The starting design is a 77-residue minibinder modelled against a DUF1257 domain-containing protein from Richelia intracellularis.

Target sequence: MSHFSTLRTKITDSEILTSSLNDLGIPVLINEDVRGYNGQHVCADIVAVLEGEYDLGWSRNADGSFDLIADLWGVAKKHNQTELINSINQKYAVNKTLKEVKQRGLQDANIKLVLK

Starting design: QILKKLDKYKYPPFYFYLEIKNKGKEKYLLVYVLLLYDSEGNLVEIFIYIEIVSESEALNEEIIERKFIEFVKKILQ

Folding the sequences together gives this model.
Amino acid sequence: MSHFSTLRTKITDSEILTSSLNDLGIPVLINEDVRGYNGQHVCADIVAVLEGEYDLGWSRNADGSFDLIADLWGVAKKHNQTELINSINQKYAVNKTLKEVKQRGLQDANIKLVLK
Amino acid sequence: QILKKLDKYKYPPFYFYLEIKNKGKEKYLLVYVLLLYDSEGNLVEIFIYIEIVSESEALNEEIIERKFIEFVKKILQ
């Protein structure tokens, strides 16, 4: 029985996801294995390499969105997995906003981000 | 009152602002973000709302917080 869970996301831009992981200091692998329980693994398009023996993975669906694939129980042993996932999603949303603002004709502007 | 309603969300909405300088003109964008998860943990919606605000509004935390509260009220309806 696989310990890997799949969660749907609304993430569609792999470059923004990758840059968001990098912004959080999380190493990224492309088209590699996600580590799971007892040496189990599954391949994913994007892998966040976490401290410990478990990773997070994302794989794109036919509709263009990504699914999150991970042994969440294993990840939870060393991380607060729900807070970690939310932090990644929040960083993605911020970086997506910055890309949208630049694409709408503001690319010559200086942009200063202030988070509260 | 509004903050109490937010307690039922796993992760409440947040905001940040962008200062944009273009050809000597300054614009301030107030960005609201809400991530919606279902009971199984799926991320079912990323809601991003952008509002242009004046410099005087951007420098006034009371005004910015009031605008944030108004945004939260819309989302909770």
């Amino acid at each position: 029985m696989s310990h890997f869970s799949t969660l749907r996301t609304k993430i569609t831009d792999s470059e923004i996801l990758t840059s968001s992981l990098n912004d959080l200091g999380i190493p990224v692998l492309i088209n590699e294995d996600v580590r799971g329980y007892n040496g189990q693994h599954v391949c994913a398009d994007i892998v966040a390499v976490l401290e410990g023996e478990y990773d997070l993975g994302w794989s794109r669906n036919a509709d263009g969105s990504f699914d999150l694939i991970a042994d969440l129980w294993g990840v939870a042993k060393k991380h607060n997995q729900t807070e970690l996932i939310n932090s990644i999603n929040q960083k993605y949303a911020v970086n997506k906003t910055l890309k949208e603002v630049k694409q709408r004709g503001l690319q010559d502007a200086n942009i200063k981000l202030v988070l509260k | 009152q509004i903050l109490k309603k937010l307690d039922k969300y796993k992760y409440p909405p947040f905001y940040f602002y962008l200062e944009i300088k273009n050809k000597g003109k300054e614009k301030y964008l107030l960005v609201y973000v809400l991530l919606l998860y279902d009971s199984e943990g799926n991320l079912v919606e990323i809601f991003i709302y952008i509002e242009i605000v004046s410099e005087s509004e951007a420098l006034n935390e009371e005004i910015i917080e009031r605008k944030f509260i108004e945004f939260v009220k819309k989302i909770l309806q």

The binder's second strand pairs with target residues Asn110 to Val114. Along that strand, Phe14, Phe16, Leu18 and Ile20 meet a largely hydrophobic surface formed by the target's helix and terminal strand. Elsewhere, binder Tyr37 hydrogen-bonds to target Asn86 and Asn89, and a binder loop pairs with target Arg8. All structures and binding effects described here are computed predictions, not laboratory measurements.

## Round 1

The model suggests that substituting Tyr15 to Phe, Phe16 to Ser, Tyr37 to Gln and Ile46 to Trp leaves affinity far lower than before. No reliable pose emerges, and the starting design stays. Serine is too small and polar to replace Phe16 against target Val94, Thr97, Leu113 and Leu115, which may contribute.

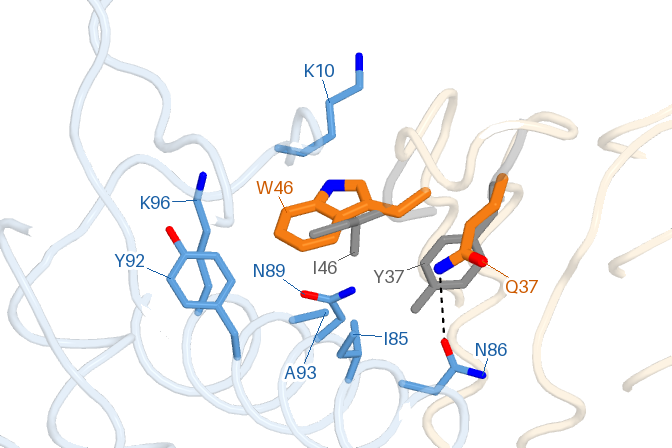
Ile46 to Trp and Tyr37 to Gln near target Lys10, Asn86, Asn89 and Tyr92, with old side chains gray, new ones orange and target residues blue. The close-ups each come from a single predicted structure, whose polar contacts are dashed; the text counts only contacts that most of the models share.

## Round 2

The variant with Phe14 to Pro and Asn42 to Gln is predicted to bind far less strongly than the starting design, and cannot be placed with confidence. Phe14 lay against target Gln90 and Val94, while Asn42 hydrogen-bonded to the backbone of target Arg8. Proline removes an aromatic ring and may distort the strand.

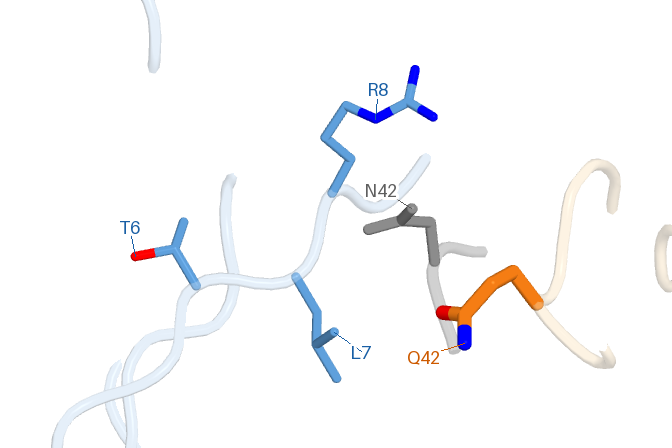
Asn42 to Gln beside target Thr6, Leu7 and Arg8, overlaid on the earlier pose.

## Round 3

With Tyr15 to Trp, Asp38 to Tyr, Val44 to Asp and Ile46 to Trp, the modelled complex weakens sharply. Its geometry is uncertain. Tyrosine cannot keep Asp38's salt bridge to target Arg8, and tryptophan may be too bulky where Ile46 met target Lys10 and Tyr92.

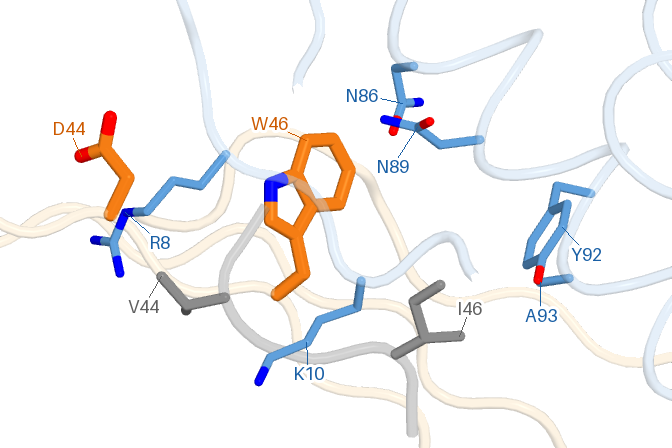
Ile46 to Trp and Val44 to Asp near target Arg8, Lys10 and Tyr92, overlaid on the earlier pose.

## Round 4

Substituting Lys10 to His, Val31 to Phe, Tyr37 to Trp and Ile50 to Phe leaves predicted affinity much lower. No dependable pose results. All the original residues were at or near the target helix, so the larger rings may crowd it and disrupt Tyr37's hydrogen bonds.

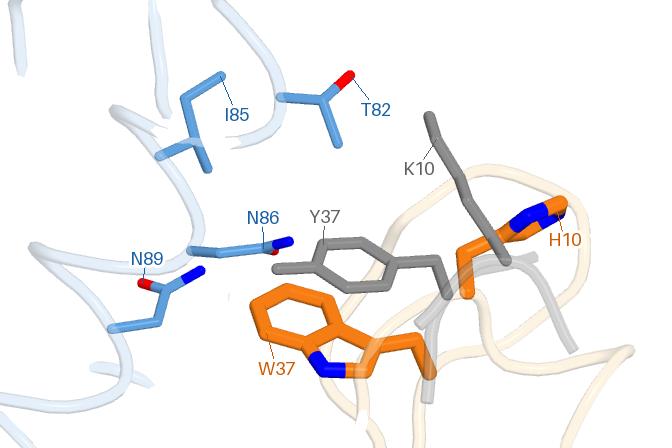
Tyr37 to Trp and Lys10 to His near target Thr82, Asn86 and Asn89.

## Round 5

The variant carrying Phe16 to Leu, Tyr17 to Phe, Glu19 to Ala and Ile48 to Asp is expected to bind less strongly than the starting design. The strand pairing slips: binder position 17 moves from target Val114 to Lys112, and position 19 from target Lys112 to Asn110. Leu16 reaches only target Leu113. Asp48 hydrogen-bonds to target Thr97 but sits near target Glu100, which probably repels it.

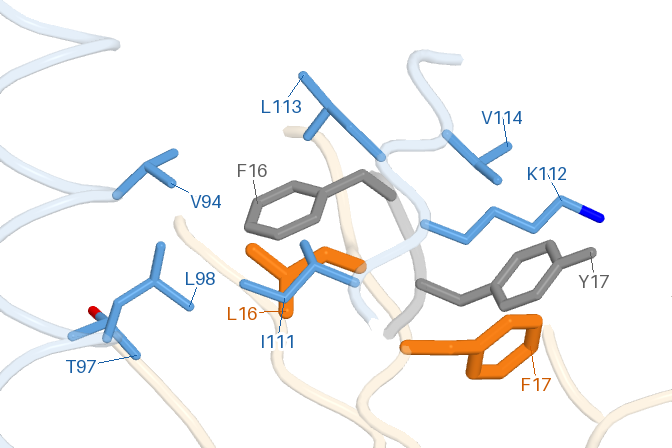
Phe16 to Leu and Tyr17 to Phe near target Lys112, Leu113 and Val114.

## Round 6

Owing to Phe16 to Ile, Glu40 to Ser, Asn42 to Ser and Ile50 to Lys, the predicted complex weakens greatly. Ile16 retains only target Val94, and binder Tyr17 loses its pairing with target Val114, suggesting a loosened strand. Ser42 preserves the contact with target Arg8. Lys50 gains a salt bridge to target Glu100 but approaches the like-charged target Arg104.

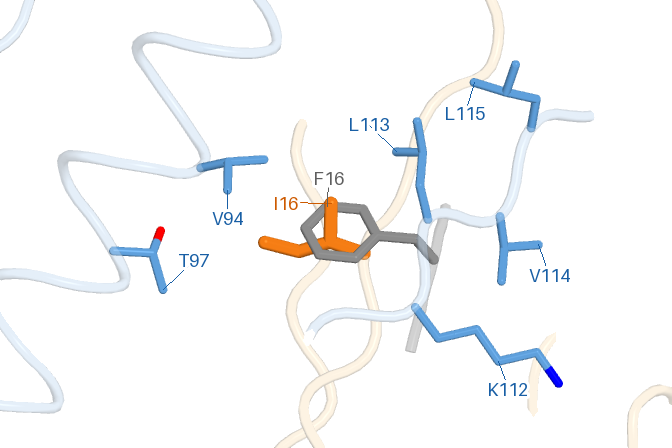
Phe16 to Ile near target Val94, Thr97, Leu113 and Leu115.

## Round 7

The model suggests that Pro12 to Gln with Tyr15 to Trp leaves affinity higher than before, making this the best design so far. Gln12 rests against target Asn86, where proline had no stable contact, while binder Tyr11 releases target Thr82 and Asn86. Trp15 lies against target Lys116 as tyrosine did, perhaps offering its long side chain a broader surface. Either substitution could supply the gain.

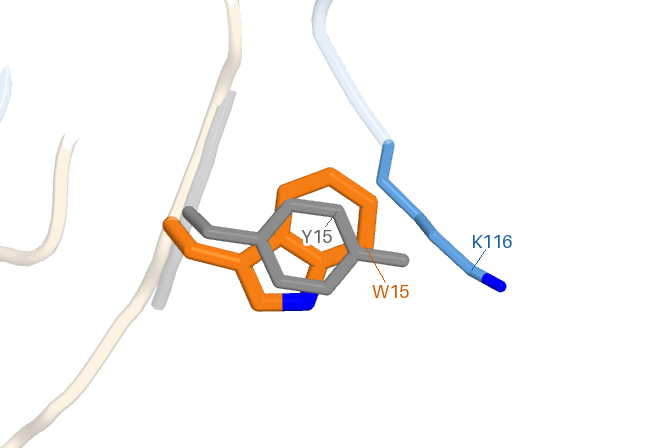
Tyr15 to Trp beside target Lys116.

## Round 8

With Phe16 to Gln, Gly41 to Pro and Val44 to Thr, predicted binding is far weaker than in the best design so far. The model settles on no clear pose. Gly41 and Val44 only grazed the target, whereas Phe16 filled a hydrophobic site poorly suited to an amide. Proline might also strain the loop.

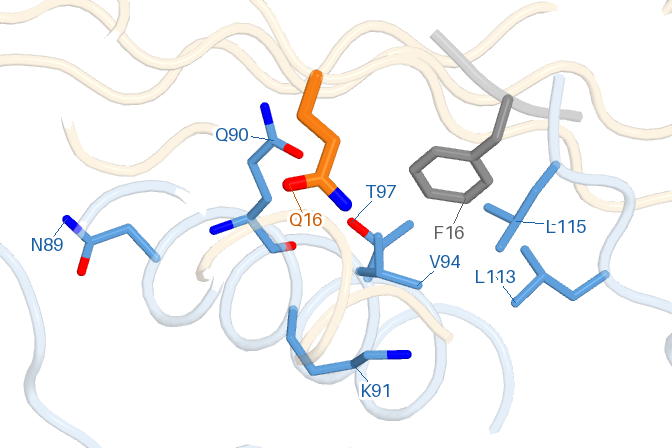
Phe16 to Gln near target Val94, Leu113 and Leu115, overlaid on the earlier pose.

## Round 9

Following Phe16 to Leu and Ile20 to Tyr, the computed complex weakens markedly. Here Leu16 keeps all of phenylalanine's partners, though it may fill the site less well. Tyr20 keeps target Leu106 but trades target Ile111 for Ala109, which binder Asn22 releases. A poor fit for the ring is plausible, but these modest changes do not fully explain the loss.

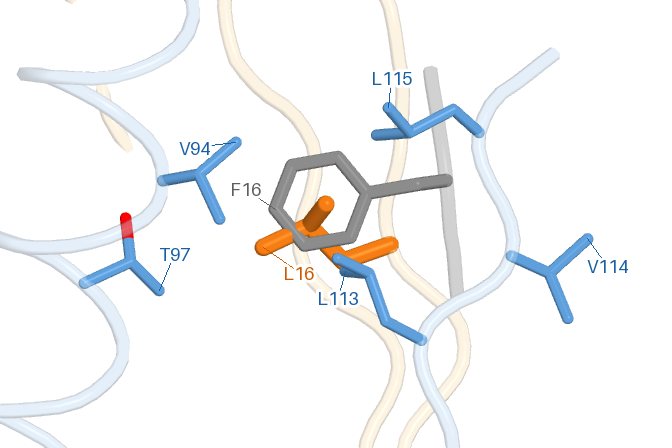
Phe16 to Leu near target Val94, Thr97, Leu113 and Leu115.

## Round 10

Substituting Gln1 to Asn, Lys21 to Asp, Tyr32 to Phe and Ser39 to Met leaves modelled affinity higher, and all are carried forward. Asp21 keeps the backbone bond to target Asn110, and the other substituted residues make no lasting target contact. Binder Glu19 now lies against target Lys112 and Val114, so the benefit may be indirect.

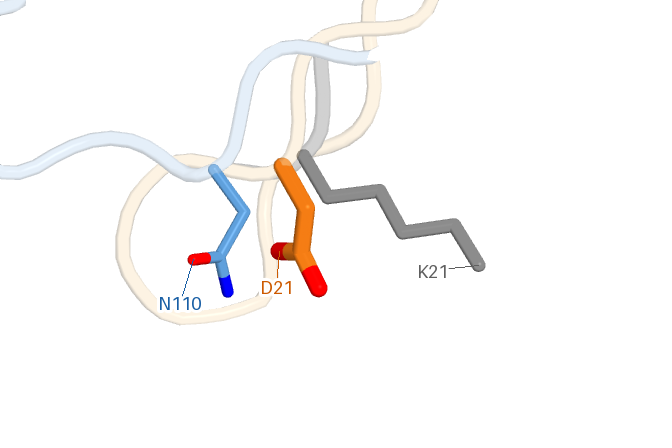
Lys21 to Asp beside target Asn110.

## Round 11

The variant with Trp15 to Asp, Asn42 to Trp and Val44 to Asp is predicted to bind far less strongly than the best design so far. Its placement is unresolved. Aspartate removes the ring that covered target Lys116, and tryptophan may not fit where Asn42 bonded to target Arg8.

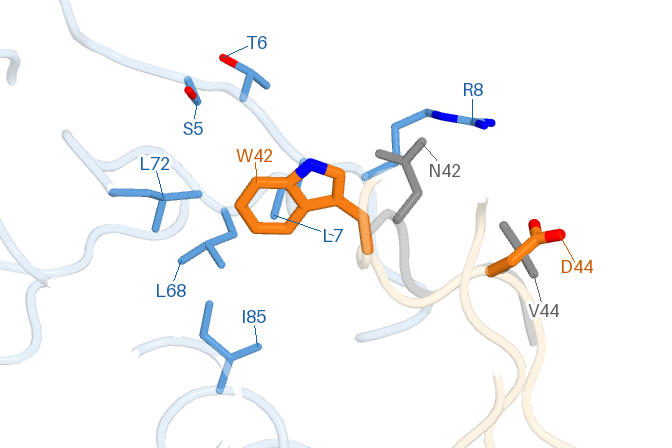
Asn42 to Trp and Val44 to Asp near target Leu7 and Arg8, overlaid on the earlier pose.

## Round 12

Owing to Ile2 to Lys, Asn22 to Asp and Val44 to Leu, the predicted complex strengthens, and this becomes the best design so far. The substituted positions keep their roles: Lys2 has no steady partner, Asp22 touches target Leu106 and Ala109, and Leu44 remains peripheral. The gain may come from binder Leu3 settling against target Thr82 and Asn86, and binder Gln12 hydrogen-bonding to that asparagine.

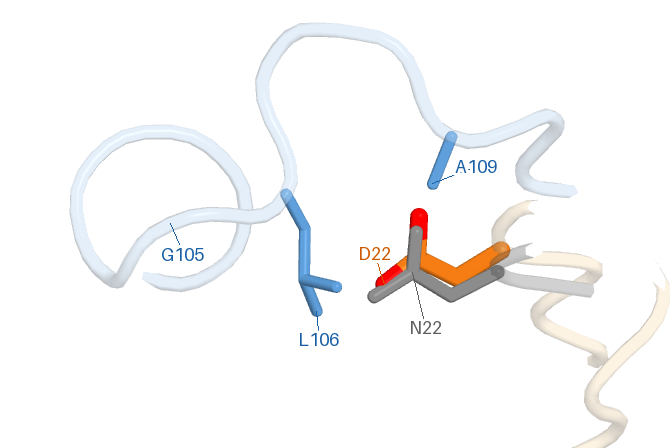
Asn22 to Asp near target Leu106 and Ala109.

## Round 13

The model suggests that Gln12 to Phe, Glu19 to Asp and Leu43 to Asp leave affinity far lower. No trustworthy pose is found. Phenylalanine cannot reproduce Gln12's hydrogen bond to target Asn86. Aspartate is shorter than Glu19 and lacks the nonpolar surface that Leu43 offered target Thr9 and Asn89.

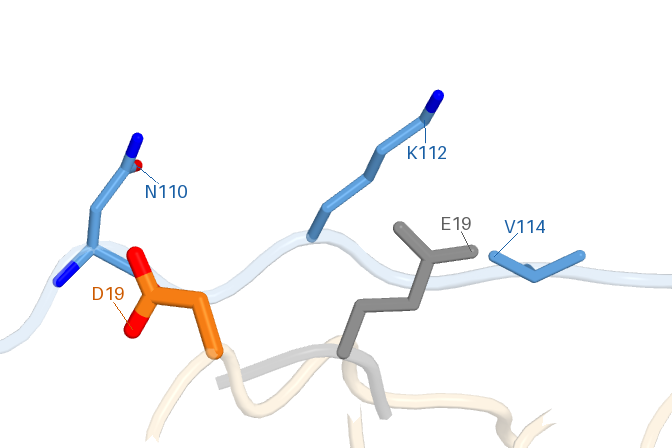
Glu19 to Asp near target Lys112 and Val114, overlaid on the earlier pose.

## Round 14

The variant with Gln12 to Ser and Glu19 to Pro is expected to bind much less strongly than the best design so far. Ser12 hydrogen-bonds to target Asn86 and Gln90, but Pro19 loses the pairing with target Lys112, the pose shifts, and binder Trp15 leaves target Lys116. Proline has no backbone amide hydrogen to donate, making it the likelier cause.

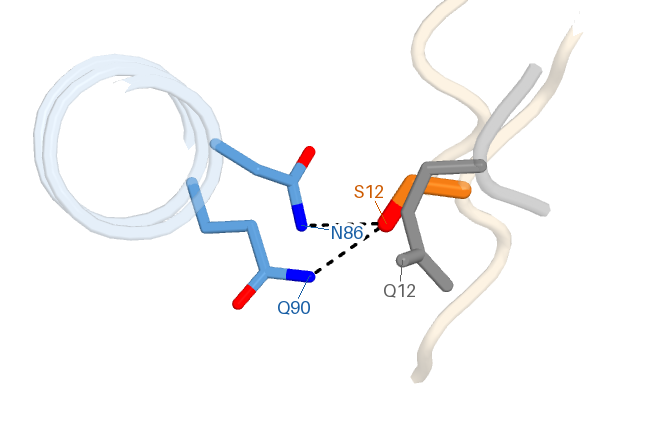
Gln12 to Ser beside target Asn86 and Gln90.

## Round 15

With Tyr17 to Ile, Glu19 to Met, Leu43 to Tyr and Glu61 to Tyr, the modelled complex weakens. Backbone pairing survives at binder positions 17, 19 and 43. However, Met19 loses the side-chain contacts with target Lys112 and Val114, Tyr61 forfeits the salt bridge to target Lys116, and binder Phe16 leaves target Leu115. The acidic residues probably suit this lysine-bearing edge better.

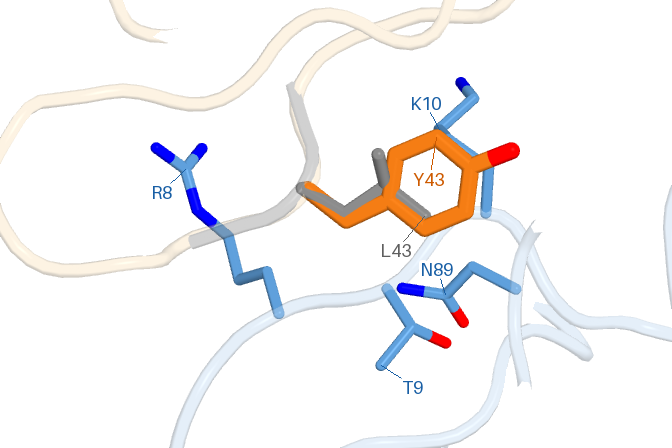
Leu43 to Tyr near target Arg8, Thr9, Lys10 and Asn89.

## Round 16

Substituting Phe14 to Leu, Glu19 to Lys, Ile20 to Leu and Leu43 to Glu leaves predicted affinity far lower. The binder cannot be reliably positioned. Lysine would bring a positive charge beside target Lys112, while the other substitutions shrink, reshape or charge hydrophobic contacts.

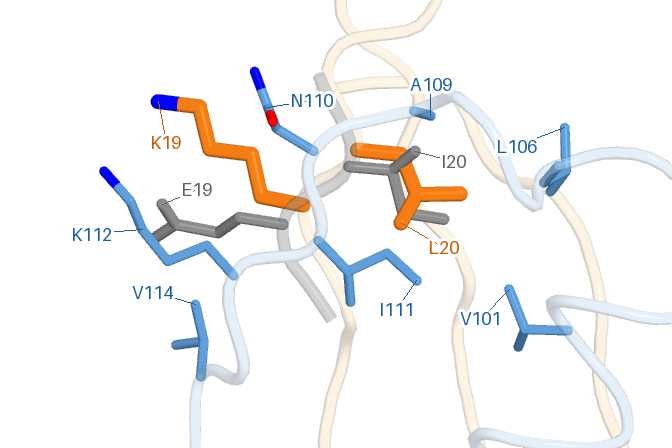
Ile20 to Leu and Glu19 to Lys near target Leu106, Ile111 and Lys112.

## Round 17

The variant with Leu18 to Lys and Leu43 to Thr is predicted to bind far less strongly than the best design so far, with no convincing pose. Leu18 sat among target Leu98, Ile111 and Leu113, where burying a charge should be costly. The smaller Thr43 may add to the loss.

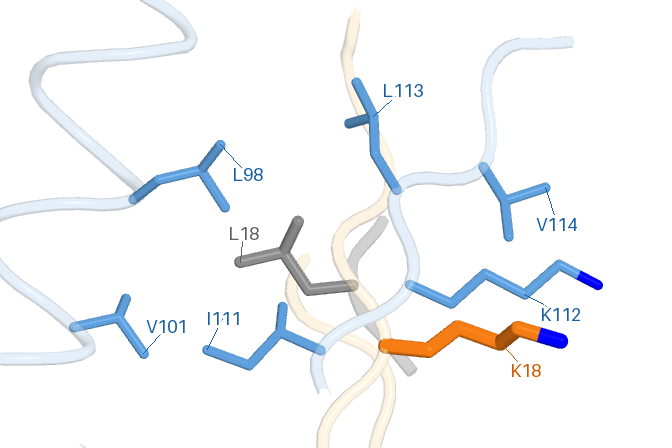
Leu18 to Lys near target Leu98, Ile111 and Leu113, overlaid on the earlier pose.

## Round 18

Owing to Glu19 to Lys, Asp38 to Asn and Ile46 to Tyr, the computed complex weakens sharply. Lys19 keeps its backbone bond to target Lys112 but loses the side-chain contacts, possibly through repulsion. Asn38 gives up a by now marginal contact with target Arg8. Tyr46 loses target Tyr92, and binder Phe14 leaves target Val94.

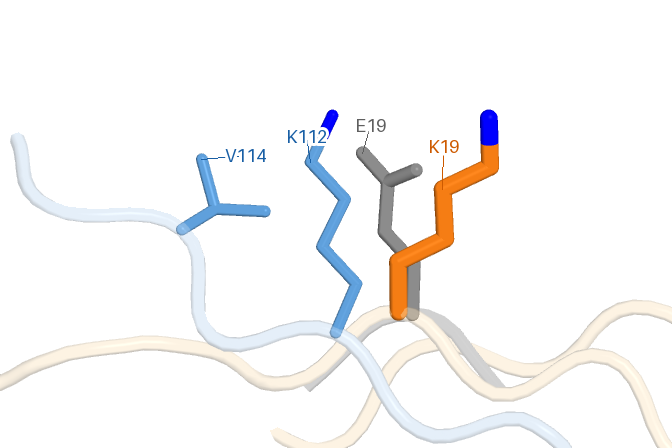
Glu19 to Lys beside target Lys112 and Val114.

## The resulting design and what the target favors

The best design overall comes from round 12 and includes the substitutions of rounds 7 and 10. It is predicted to bind far more strongly than the starting design, through a confidently modelled interface.

Final sequence: NKLKKLDKYKYQPFWFYLEIDDKGKEKYLLVFVLLLYDMEGNLLEIFIYIEIVSESEALNEEIIERKFIEFVKKILQ

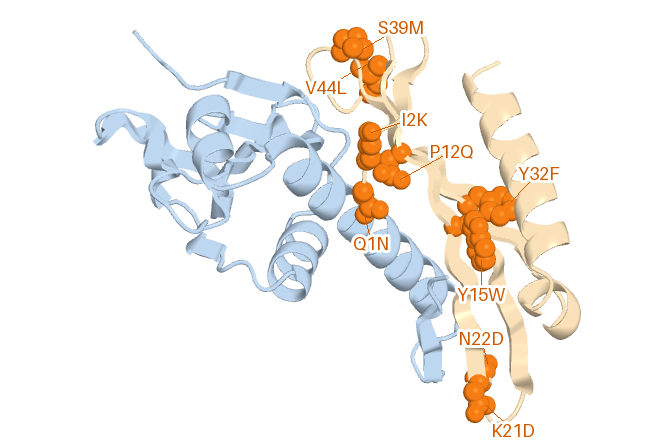
The final complex, with the target pale blue, the binder pale orange and side chains that differ from the start as orange spheres.

Since every round combines substitutions, individual preferences remain inferences. The predictions favor a binder strand whose positions 17, 19 and 21 pair with target Val114, Lys112 and Asn110. Its hydrophobic face carries Phe14, Phe16, Leu18 and Ile20 against the target's helix and terminal strand, and every variant altering any of these fares worse. Along the charged edge, the model favors Glu19 by target Lys112, with Trp15 and Glu61 by target Lys116.

The target helix appears to suit hydrogen-bonding side chains such as binder Gln12 and Tyr37 around target Asn86 and Asn89. Binder Asn42 and Leu43 hold the backbone of target Arg8, and the compact, hydrophobic Ile46 meets target Tyr92. The predictions disfavor proline within the pairing strand, polar or charged residues on its hydrophobic face, lysine at binder position 19, and large rings at binder positions 20 and 46.